# Varying a minibinder against a gammaproteobacterial phosphatase

Our target is a phosphatase from Gammaproteobacteria, or possibly one domain of it: MMQKNGNVVSLKNFQSASRQAALDDISAQAFMFLREQAQENKLPMRDVLLEHLLGIALVIKAVEGQDESARVLREIAQQINGDPTT

Our starting minibinder is: SELNKKILALYKKIARKNRAGVPSEELYPLIRELVALMKKRAEMMPDDEVGEIKKEEIYEVLKVVEEYVKNGGPVDKEFLAMLFMVIVLLNS

This is the structural model for those sequences.
Amino acid sequence: MMQKNGNVVSLKNFQSASRQAALDDISAQAFMFLREQAQENKLPMRDVLLEHLLGIALVIKAVEGQDESARVLREIAQQINGDPTT
Amino acid sequence: SELNKKILALYKKIARKNRAGVPSEELYPLIRELVALMKKRAEMMPDDEVGEIKKEEIYEVLKVVEEYVKNGGPVDKEFLAMLFMVIVLLNS
């Protein structure tokens, strides 16, 4: 159901398959860039990825607020553990 | 691209000066230059869905960065991490 309210009409709720493919491509290219940077700077890839994760979280916090940033990170952690969303 | 290399080099210069203890207010002119270069590069994105997504996200982050600098925000590790996210988007 499409609505104009913020909770359901969020543009992200109804992304097309084409948009998802674009996001997947951006993510893959970002990963390859980060791998290149890790190699050039002789840093463990884990450290580079964790630093980038911090940057992502800070952007979400700045744009959408601390509560939403924390919620997103909690949801990701739950998905990684295989737990149902709580 | 040569512009992406210039952007990365300027970011690294700002990070080095910050580690060396240069006060934040002395870094703001360099940060403004970096933001200007990032906007220039974002405007060169292809006119396709990938380019539009990246451009939108980059400008969203740059608005946050510009407001932070305008308000005298300190250049710290967290601020630099946000700038680096733009670099990742420009190179993704």
């Amino acid at each position: 159901m499409m609505q104009k309210n913020g909770n359901v009409v969020s543009l992200k709720n109804f992304q097309s398959a084409s948009r998802q493919a674009a996001l997947d491509d951006i993510s893959a290219q970002a990963f390859m860039f980060l791998r290149e940077q890790a190699q050039e700077n002789k840093l463990p890839m884990r450290d580079v990825l964790l630093e980038h994760l911090l940057g992502i979280a800070l952007v979400i916090k700045a744009v959408e607020g601390q509560d939403e940033s924390a919620r997103v990170l909690r949801e990701i952690a739950q998905q990684i553990n295989g737990d149902p969303t709580t | 691209s040569e512009l992406n290399k210039k952007i990365l080099a300027l970011y690294k210069k700002i990070a080095r000066k910050n580690r060396a203890g240069v006060p934040s207010e002395e870094l703001y002119p360099l940060i403004r230059e970096l933001v200007a270069l990032m906007k220039k590069r974002a405007e060169m994105m292809p006119d396709d869905e990938v380019g539009e997504i990246k451009k939108e996200e980059i400008y969203e982050v740059l608005k946050v960065v510009e407001e932070y600098v305008k308000n005298g925000g300190p250049v710290d590790k967290e601020f630099l991490a946000m700038l680096f996210m733009v670099i990742v988007l420009l190179n993704s």

Every structure here is predicted, and every judgment about binding is computed from those structures rather than measured.

## Along the binder's third and fourth helices

We begin by giving the binder aspartate in place of Glu78, glutamate in place of Ala81 and asparagine in place of Ile87. Versus the reference, our best design so far, this mutant is predicted to bind far worse. In the starting design, Glu78 rests on the target's Leu58, Ala81 grazes its Glu51 and Gly55, and Ile87 lies against its Phe33. The mutant cannot be placed reliably, so we can only infer that a new acid near the target's Glu51, or an amide against its aromatic ring, fits poorly.

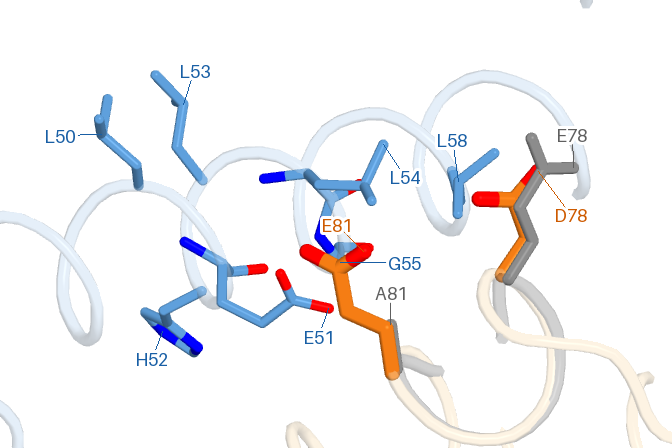
Aspartate 78 and glutamate 81 are overlaid on the reference pose near target Glu51, Gly55 and Leu58, with old side chains gray, new ones orange and target residues blue. Here and below, any dashes link polar atoms that lie close in one sampled model; a bond that most other predictions lack is treated as absent in the text.

Next come tyrosine in place of Lys54 and tryptophan in place of both Val64 and Met82. This set greatly underperforms the reference in the prediction. The original side chains meet the target at Ile26, at Ala62, and at Leu58 and Val59, respectively. No dependable complex emerges, perhaps because these large rings need more room than the helices leave.

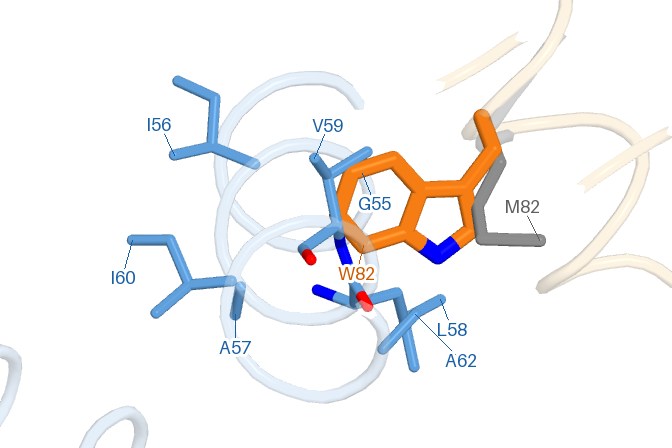
Tryptophan in place of Met82 is overlaid on the reference pose beside target Leu58, Val59 and Ala62.

Now isoleucine in place of Lys54, tyrosine in place of Val61 and threonine in place of Ala81: a far worse predicted binder. Lys54 normally leans on the target's Ile26 and Val61 on its Val59, while Ala81 sits near its Gly55. Crowding at binder position 61 or 81 is plausible, but the new contacts are too uncertain to tell us.

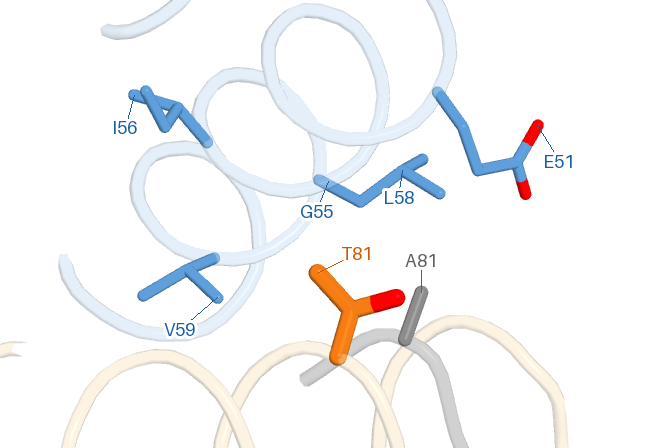
Threonine in place of Ala81 appears with target Glu51, Gly55 and Leu58.

In comparison to the reference, the binder carrying tryptophan in place of Glu60, tyrosine in place of Met85 and methionine in place of Asn91 shows a loss of predicted affinity. Glu60 originally touches the target's Val63 and Asn91 its Phe33, while Met85 reaches among its His52, Ile56 and Val59. A rigid tyrosine may fit less easily than flexible methionine, though we have no trustworthy geometry to check. The starting design remains our reference.

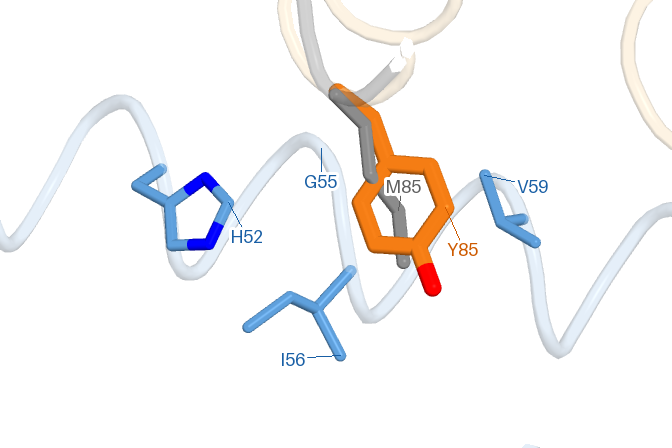
Tyrosine in place of Met85 is shown with target His52, Ile56 and Val59.

With isoleucine in place of Val64, histidine in place of Met85 and valine in place of Ile87, affinity is expected to increase. Ile64 still meets the target's Ala62, and Val87 its Phe33. His85 keeps the target's His52 and Val59 but gives up its Ile56, and the binder's Ser92 leaves target Ile26. These contacts do not explain the gain, and no single mutation can take the credit. We carry all three forward as the new reference.

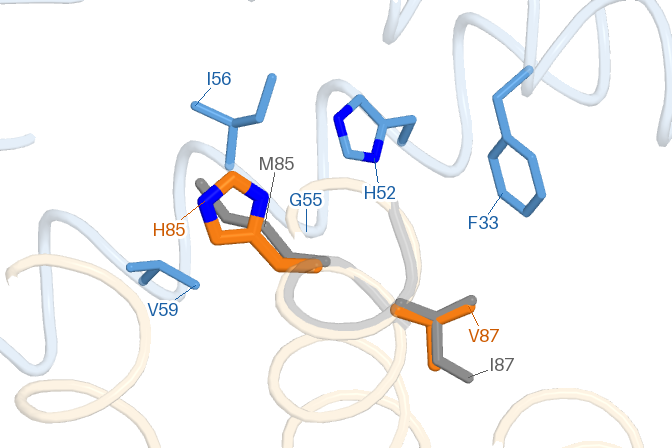
Histidine in place of Met85 and valine in place of Ile87 appear with target Phe33, His52 and Val59.

## Around the target's Ile26 and Phe33

Take methionine in place of Lys54, leucine in place of both Lys77 and Phe84, and phenylalanine in place of Leu89. Versus the new reference, this mutant is modelled as binding far worse. Lys54 and Leu89 sit by the target's Ile26, Lys77 forms a salt bridge with its Glu51, and Phe84 covers its Phe33 and Leu34. The mutant's placement is unresolved, but losing a charge pair and an aromatic contact could both matter.

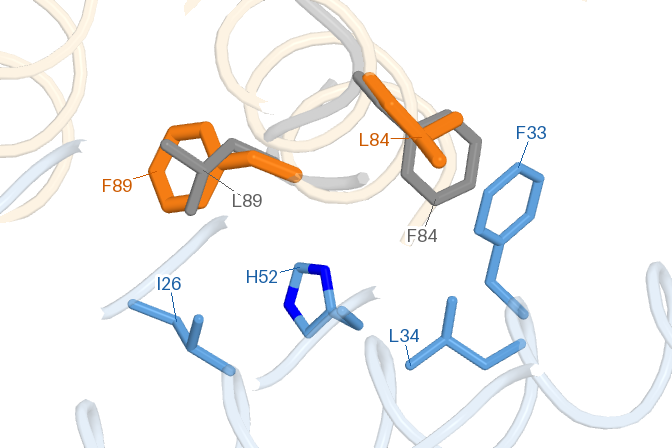
Leucine 84 and phenylalanine 89 are overlaid on the reference pose near target Ile26, Phe33 and Leu34.

Our next set is isoleucine in place of Val50, valine in place of both Ile64 and Lys77, and phenylalanine in place of Asn91. Its computed standing is far below the reference. Val50 nestles against the target's Ala22 and Ile26, and Asn91 against its Phe33, so both sites gain bulk. Position 64 shrinks beside target Ala62, and valine cannot pair with target Glu51. Without a credible bound arrangement, the cause stays open.

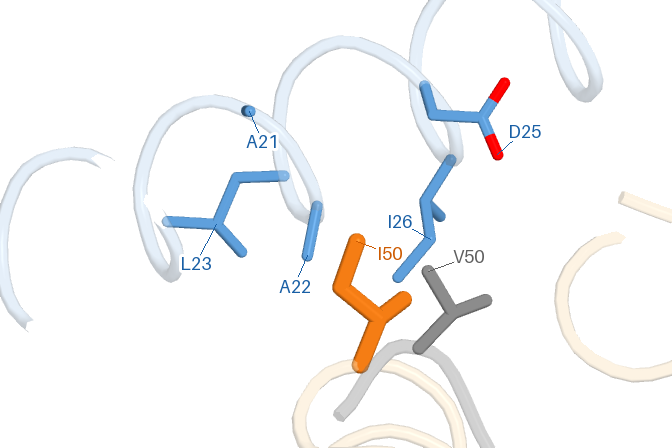
Isoleucine in place of Val50 is overlaid on the reference pose beside target Ala22 and Ile26.

Lysine in place of Glu49, arginine in place of both Ile53 and Lys77, and phenylalanine in place of Ser92: a much poorer binder, by prediction. In the reference, Glu49 hydrogen-bonds to the target's Ser18 and lies along its Arg19, Ile53 contacts its Arg19, Leu23 and Ile26, and Ser92 touches its Ala30. New positive charges near the target's Arg19 may be repelled, although the mutant docks too uncertainly to show this.

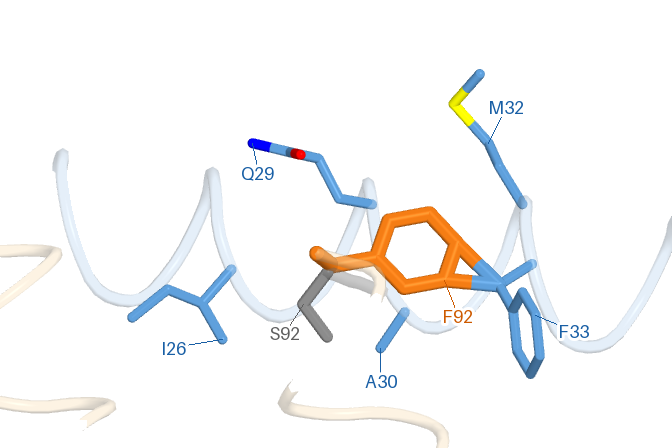
Phenylalanine in place of Ser92 appears with target Gln29, Ala30 and Phe33.

## The target's stretch from Glu51 to Val63

Compared with the reference, the binder carrying tyrosine in place of Lys77, arginine in place of Glu78 and glycine in place of Leu89 shows a large loss of computed affinity. The replaced residues pair with the target's Glu51, rest on its Leu58 and brush its Ile26, respectively. We get no reliable new contacts, but tyrosine cannot keep the salt bridge, and glycine may loosen the binder's fourth helix.

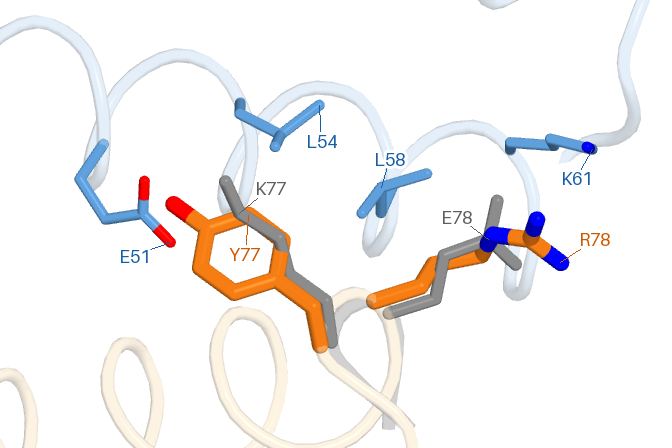
Tyrosine 77 and arginine 78 are overlaid on the reference pose near target Glu51, Leu58 and Lys61.

If we put arginine in place of Glu49, glutamate in place of Lys77, glutamine in place of Glu78 and serine in place of Leu89, affinity is expected to fall sharply. The mutant finds no convincing fit, so we reason from the reference. There, position 49 neighbours the target's Arg19 and position 77 its Glu51. Both charge reversals would bring like charges together, which may contribute.

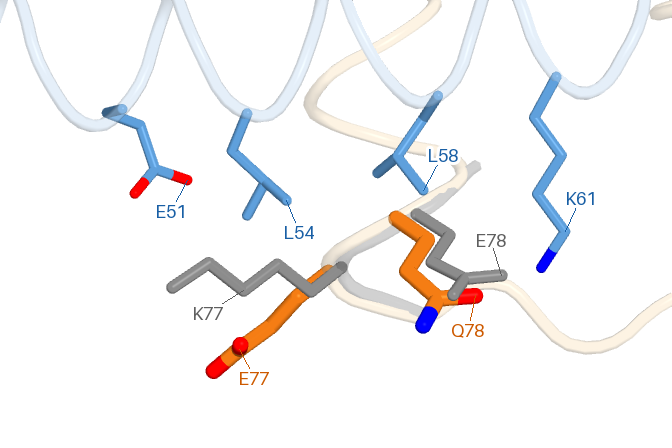
Glutamate 77 and glutamine 78 are overlaid on the reference pose near target Glu51, Leu58 and Lys61.

Now consider alanine in place of Lys17, lysine in place of Glu60, isoleucine in place of Phe79 and phenylalanine in place of His85. Versus the reference, this mutant is predicted to bind better. Positions 17 and 79 make no lasting target contact before or after. Lys60 stays on the target's Val63, and Phe85 keeps its Val59 but loses its His52.

Elsewhere, the binder's Ala81 settles onto target Gly55 and Leu58, binder Leu8 reaches target Phe33, and binder Ile64 leaves target Ala62. That suggests a small shift in how the binder sits, which we cannot assign to one mutation. All four go into the new reference.

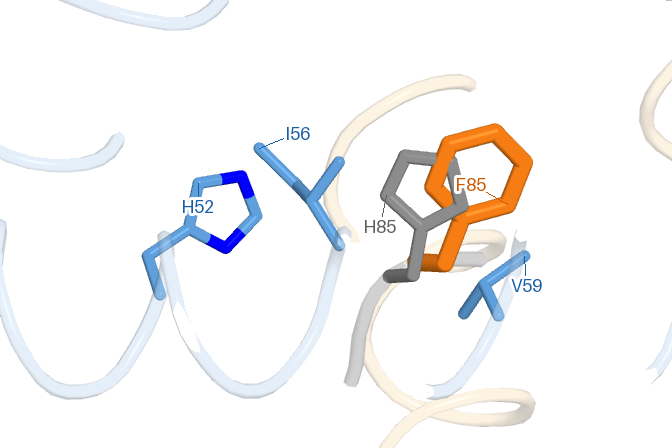
Phenylalanine in place of His85 is shown with target His52, Ile56 and Val59.

Here is another set: leucine in place of both Glu78 and Ala81, arginine in place of Met82 and methionine in place of Phe85. It falls far short of the reference in the prediction. Glu78 and Met82 currently contact the target's Ala62, and Ala81 fits against its Gly55 and Leu58. Alanine opposite glycine lets helices approach closely, so leucine may wedge them apart, though the mutant's own arrangement is uncertain.

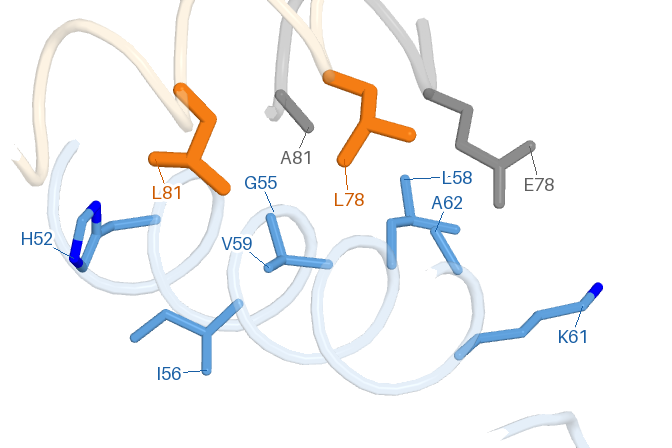
Leucines in place of Glu78 and Ala81 appear with target Gly55, Leu58 and Ala62.

Lysine in place of Ala17, arginine in place of Tyr68 and histidine in place of Phe85: a better predicted binder. Position 17 still has no steady partner, Arg68 just reaches the target's Ala62 where tyrosine made no consistent contact, and His85 holds on to its Val59. Meanwhile, binder Leu8 leaves target Phe33, and binder Lys77 loses target Glu51 and Leu54. The contacts offer little explanation for the gain, but they suggest that this salt bridge is dispensable. This mutant becomes the reference.

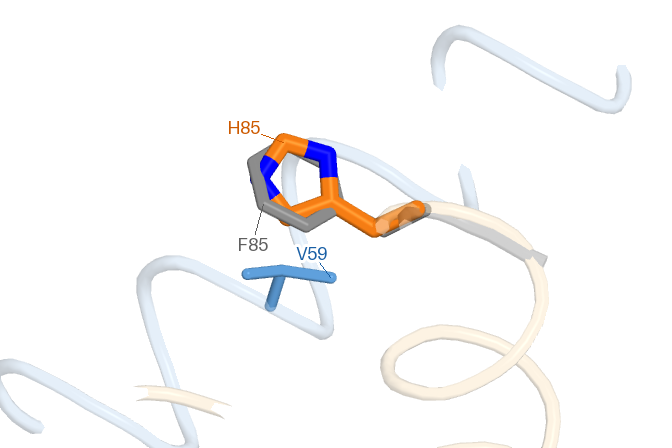
Histidine in place of Phe85 is shown beside target Val59.

## The target's stretch from Ser18 to Gln37

Against this reference, the binder carrying isoleucine in place of Lys60, leucine in place of Phe84, isoleucine in place of His85 and tyrosine in place of Ser92 shows a large loss of predicted affinity. Ile60 keeps the target's Val63, and Ile85 touches its Ile56 as well as its Val59. Tyr92 extends beyond the target's Gln29 to its Met32, Phe33 and Glu36, hydrogen-bonding to the last.

But where Phe84 engages the target's Phe33, Leu34 and His52, leucine only skims that histidine, and binder Ile53 loses target Arg19. Added contacts at the binder's tip apparently cannot offset such losses.

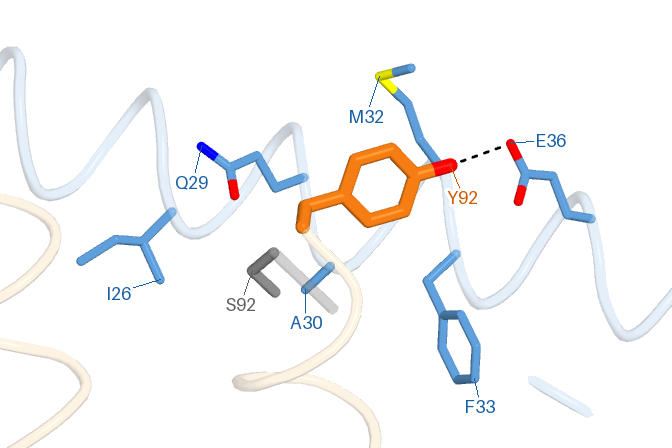
Tyrosine in place of Ser92 appears with target Gln29, Met32, Phe33 and Glu36.

With isoleucine in place of Lys12, histidine in place of Glu49, valine in place of Lys77 and phenylalanine in place of Met82, affinity is expected to drop steeply. Positions 12 and 77 lose faint contacts with the target's Gln37 and Leu58. His49 keeps the target's Ala22 but loses its Arg19 and the hydrogen bond to its Ser18. Phe82 spreads from target Ala62 onto Leu58 and Val59, yet binder Glu78 loses a salt bridge to target Lys61, and binder Ala81 leaves target Gly55. The larger ring may be displacing its neighbours.

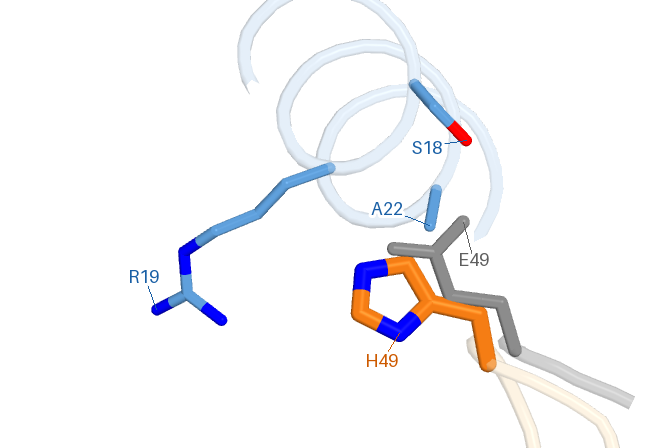
Histidine in place of Glu49 is shown with target Ser18, Arg19 and Ala22.

Now take valine in place of Glu49, isoleucine in place of Phe84 and valine in place of His85. Versus the reference, this mutant is computed to bind far worse. Val49 retains only the target's Ala22, Ile84 has no stable target contact, and Val85 stays on its Val59. The binder's Val88 and Ser92 pick up target His52 and Ala30, respectively, but the missing hydrogen bond and aromatic packing probably outweigh that.

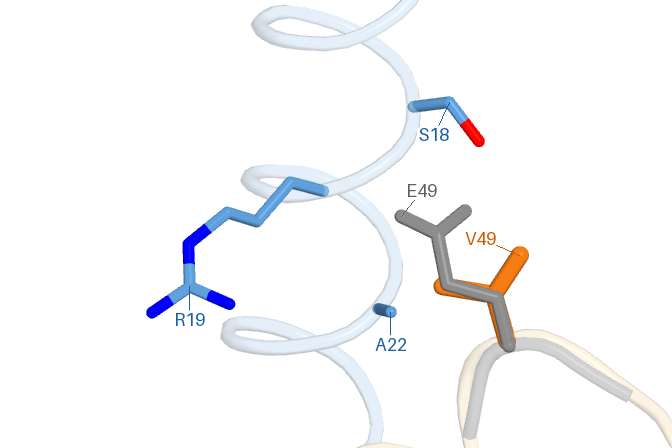
Valine in place of Glu49 is shown with target Ser18, Arg19 and Ala22.

## The whole interface

Our best design is the thirteenth mutant, predicted to bind far better than the start through a confidently modelled interface. It differs from the start by Lys60, Ile64, Arg68, Ile79, His85 and Val87.

Its sequence is: SELNKKILALYKKIARKNRAGVPSEELYPLIRELVALMKKRAEMMPDDEVGEIKKEEIYKVLKIVEERVKNGGPVDKEILAMLFHVVVLLNS

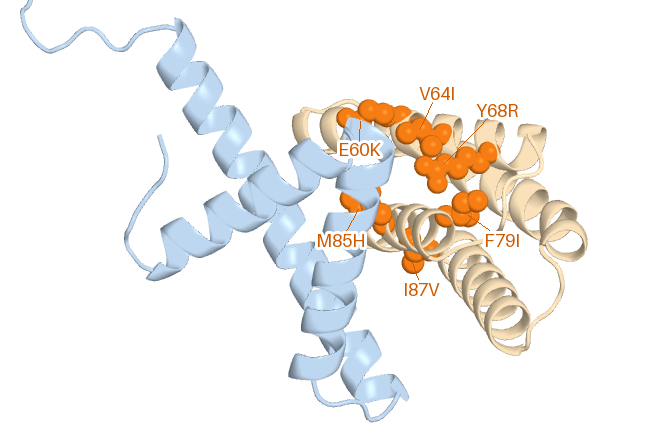
The final complex shows the target in pale blue and the binder in pale orange, with side chains that differ from the start as orange spheres.

So what does this target want? Because the mutations come in groups, our answer is an inference. On the binder's third helix, the predictions favor glutamate at 49, beside the target's Ser18 and Arg19, and branched hydrophobic residues at 50 and 53, against its Ala22, Leu23 and Ile26. The binder's Lys54 also rests on target Ile26, while its Lys60 and Ile64 cover target Val63.

On the fourth helix, they favor glutamate at 78 for the target's Lys61, a small alanine at 81 opposite its Gly55, and flexible methionine at 82 by its Ala62. They also favor phenylalanine at 84 against the target's Phe33, Leu34 and His52, with compact valines at 87 and 88 around that same target phenylalanine. At 85, facing target Val59, both histidine and phenylalanine appear in improved designs.

The predictions argue against positive charge near the target's Arg19, extra bulk at binder positions 81 and 82, and trading the ring at 84 for an aliphatic side chain, even when new contacts appear elsewhere.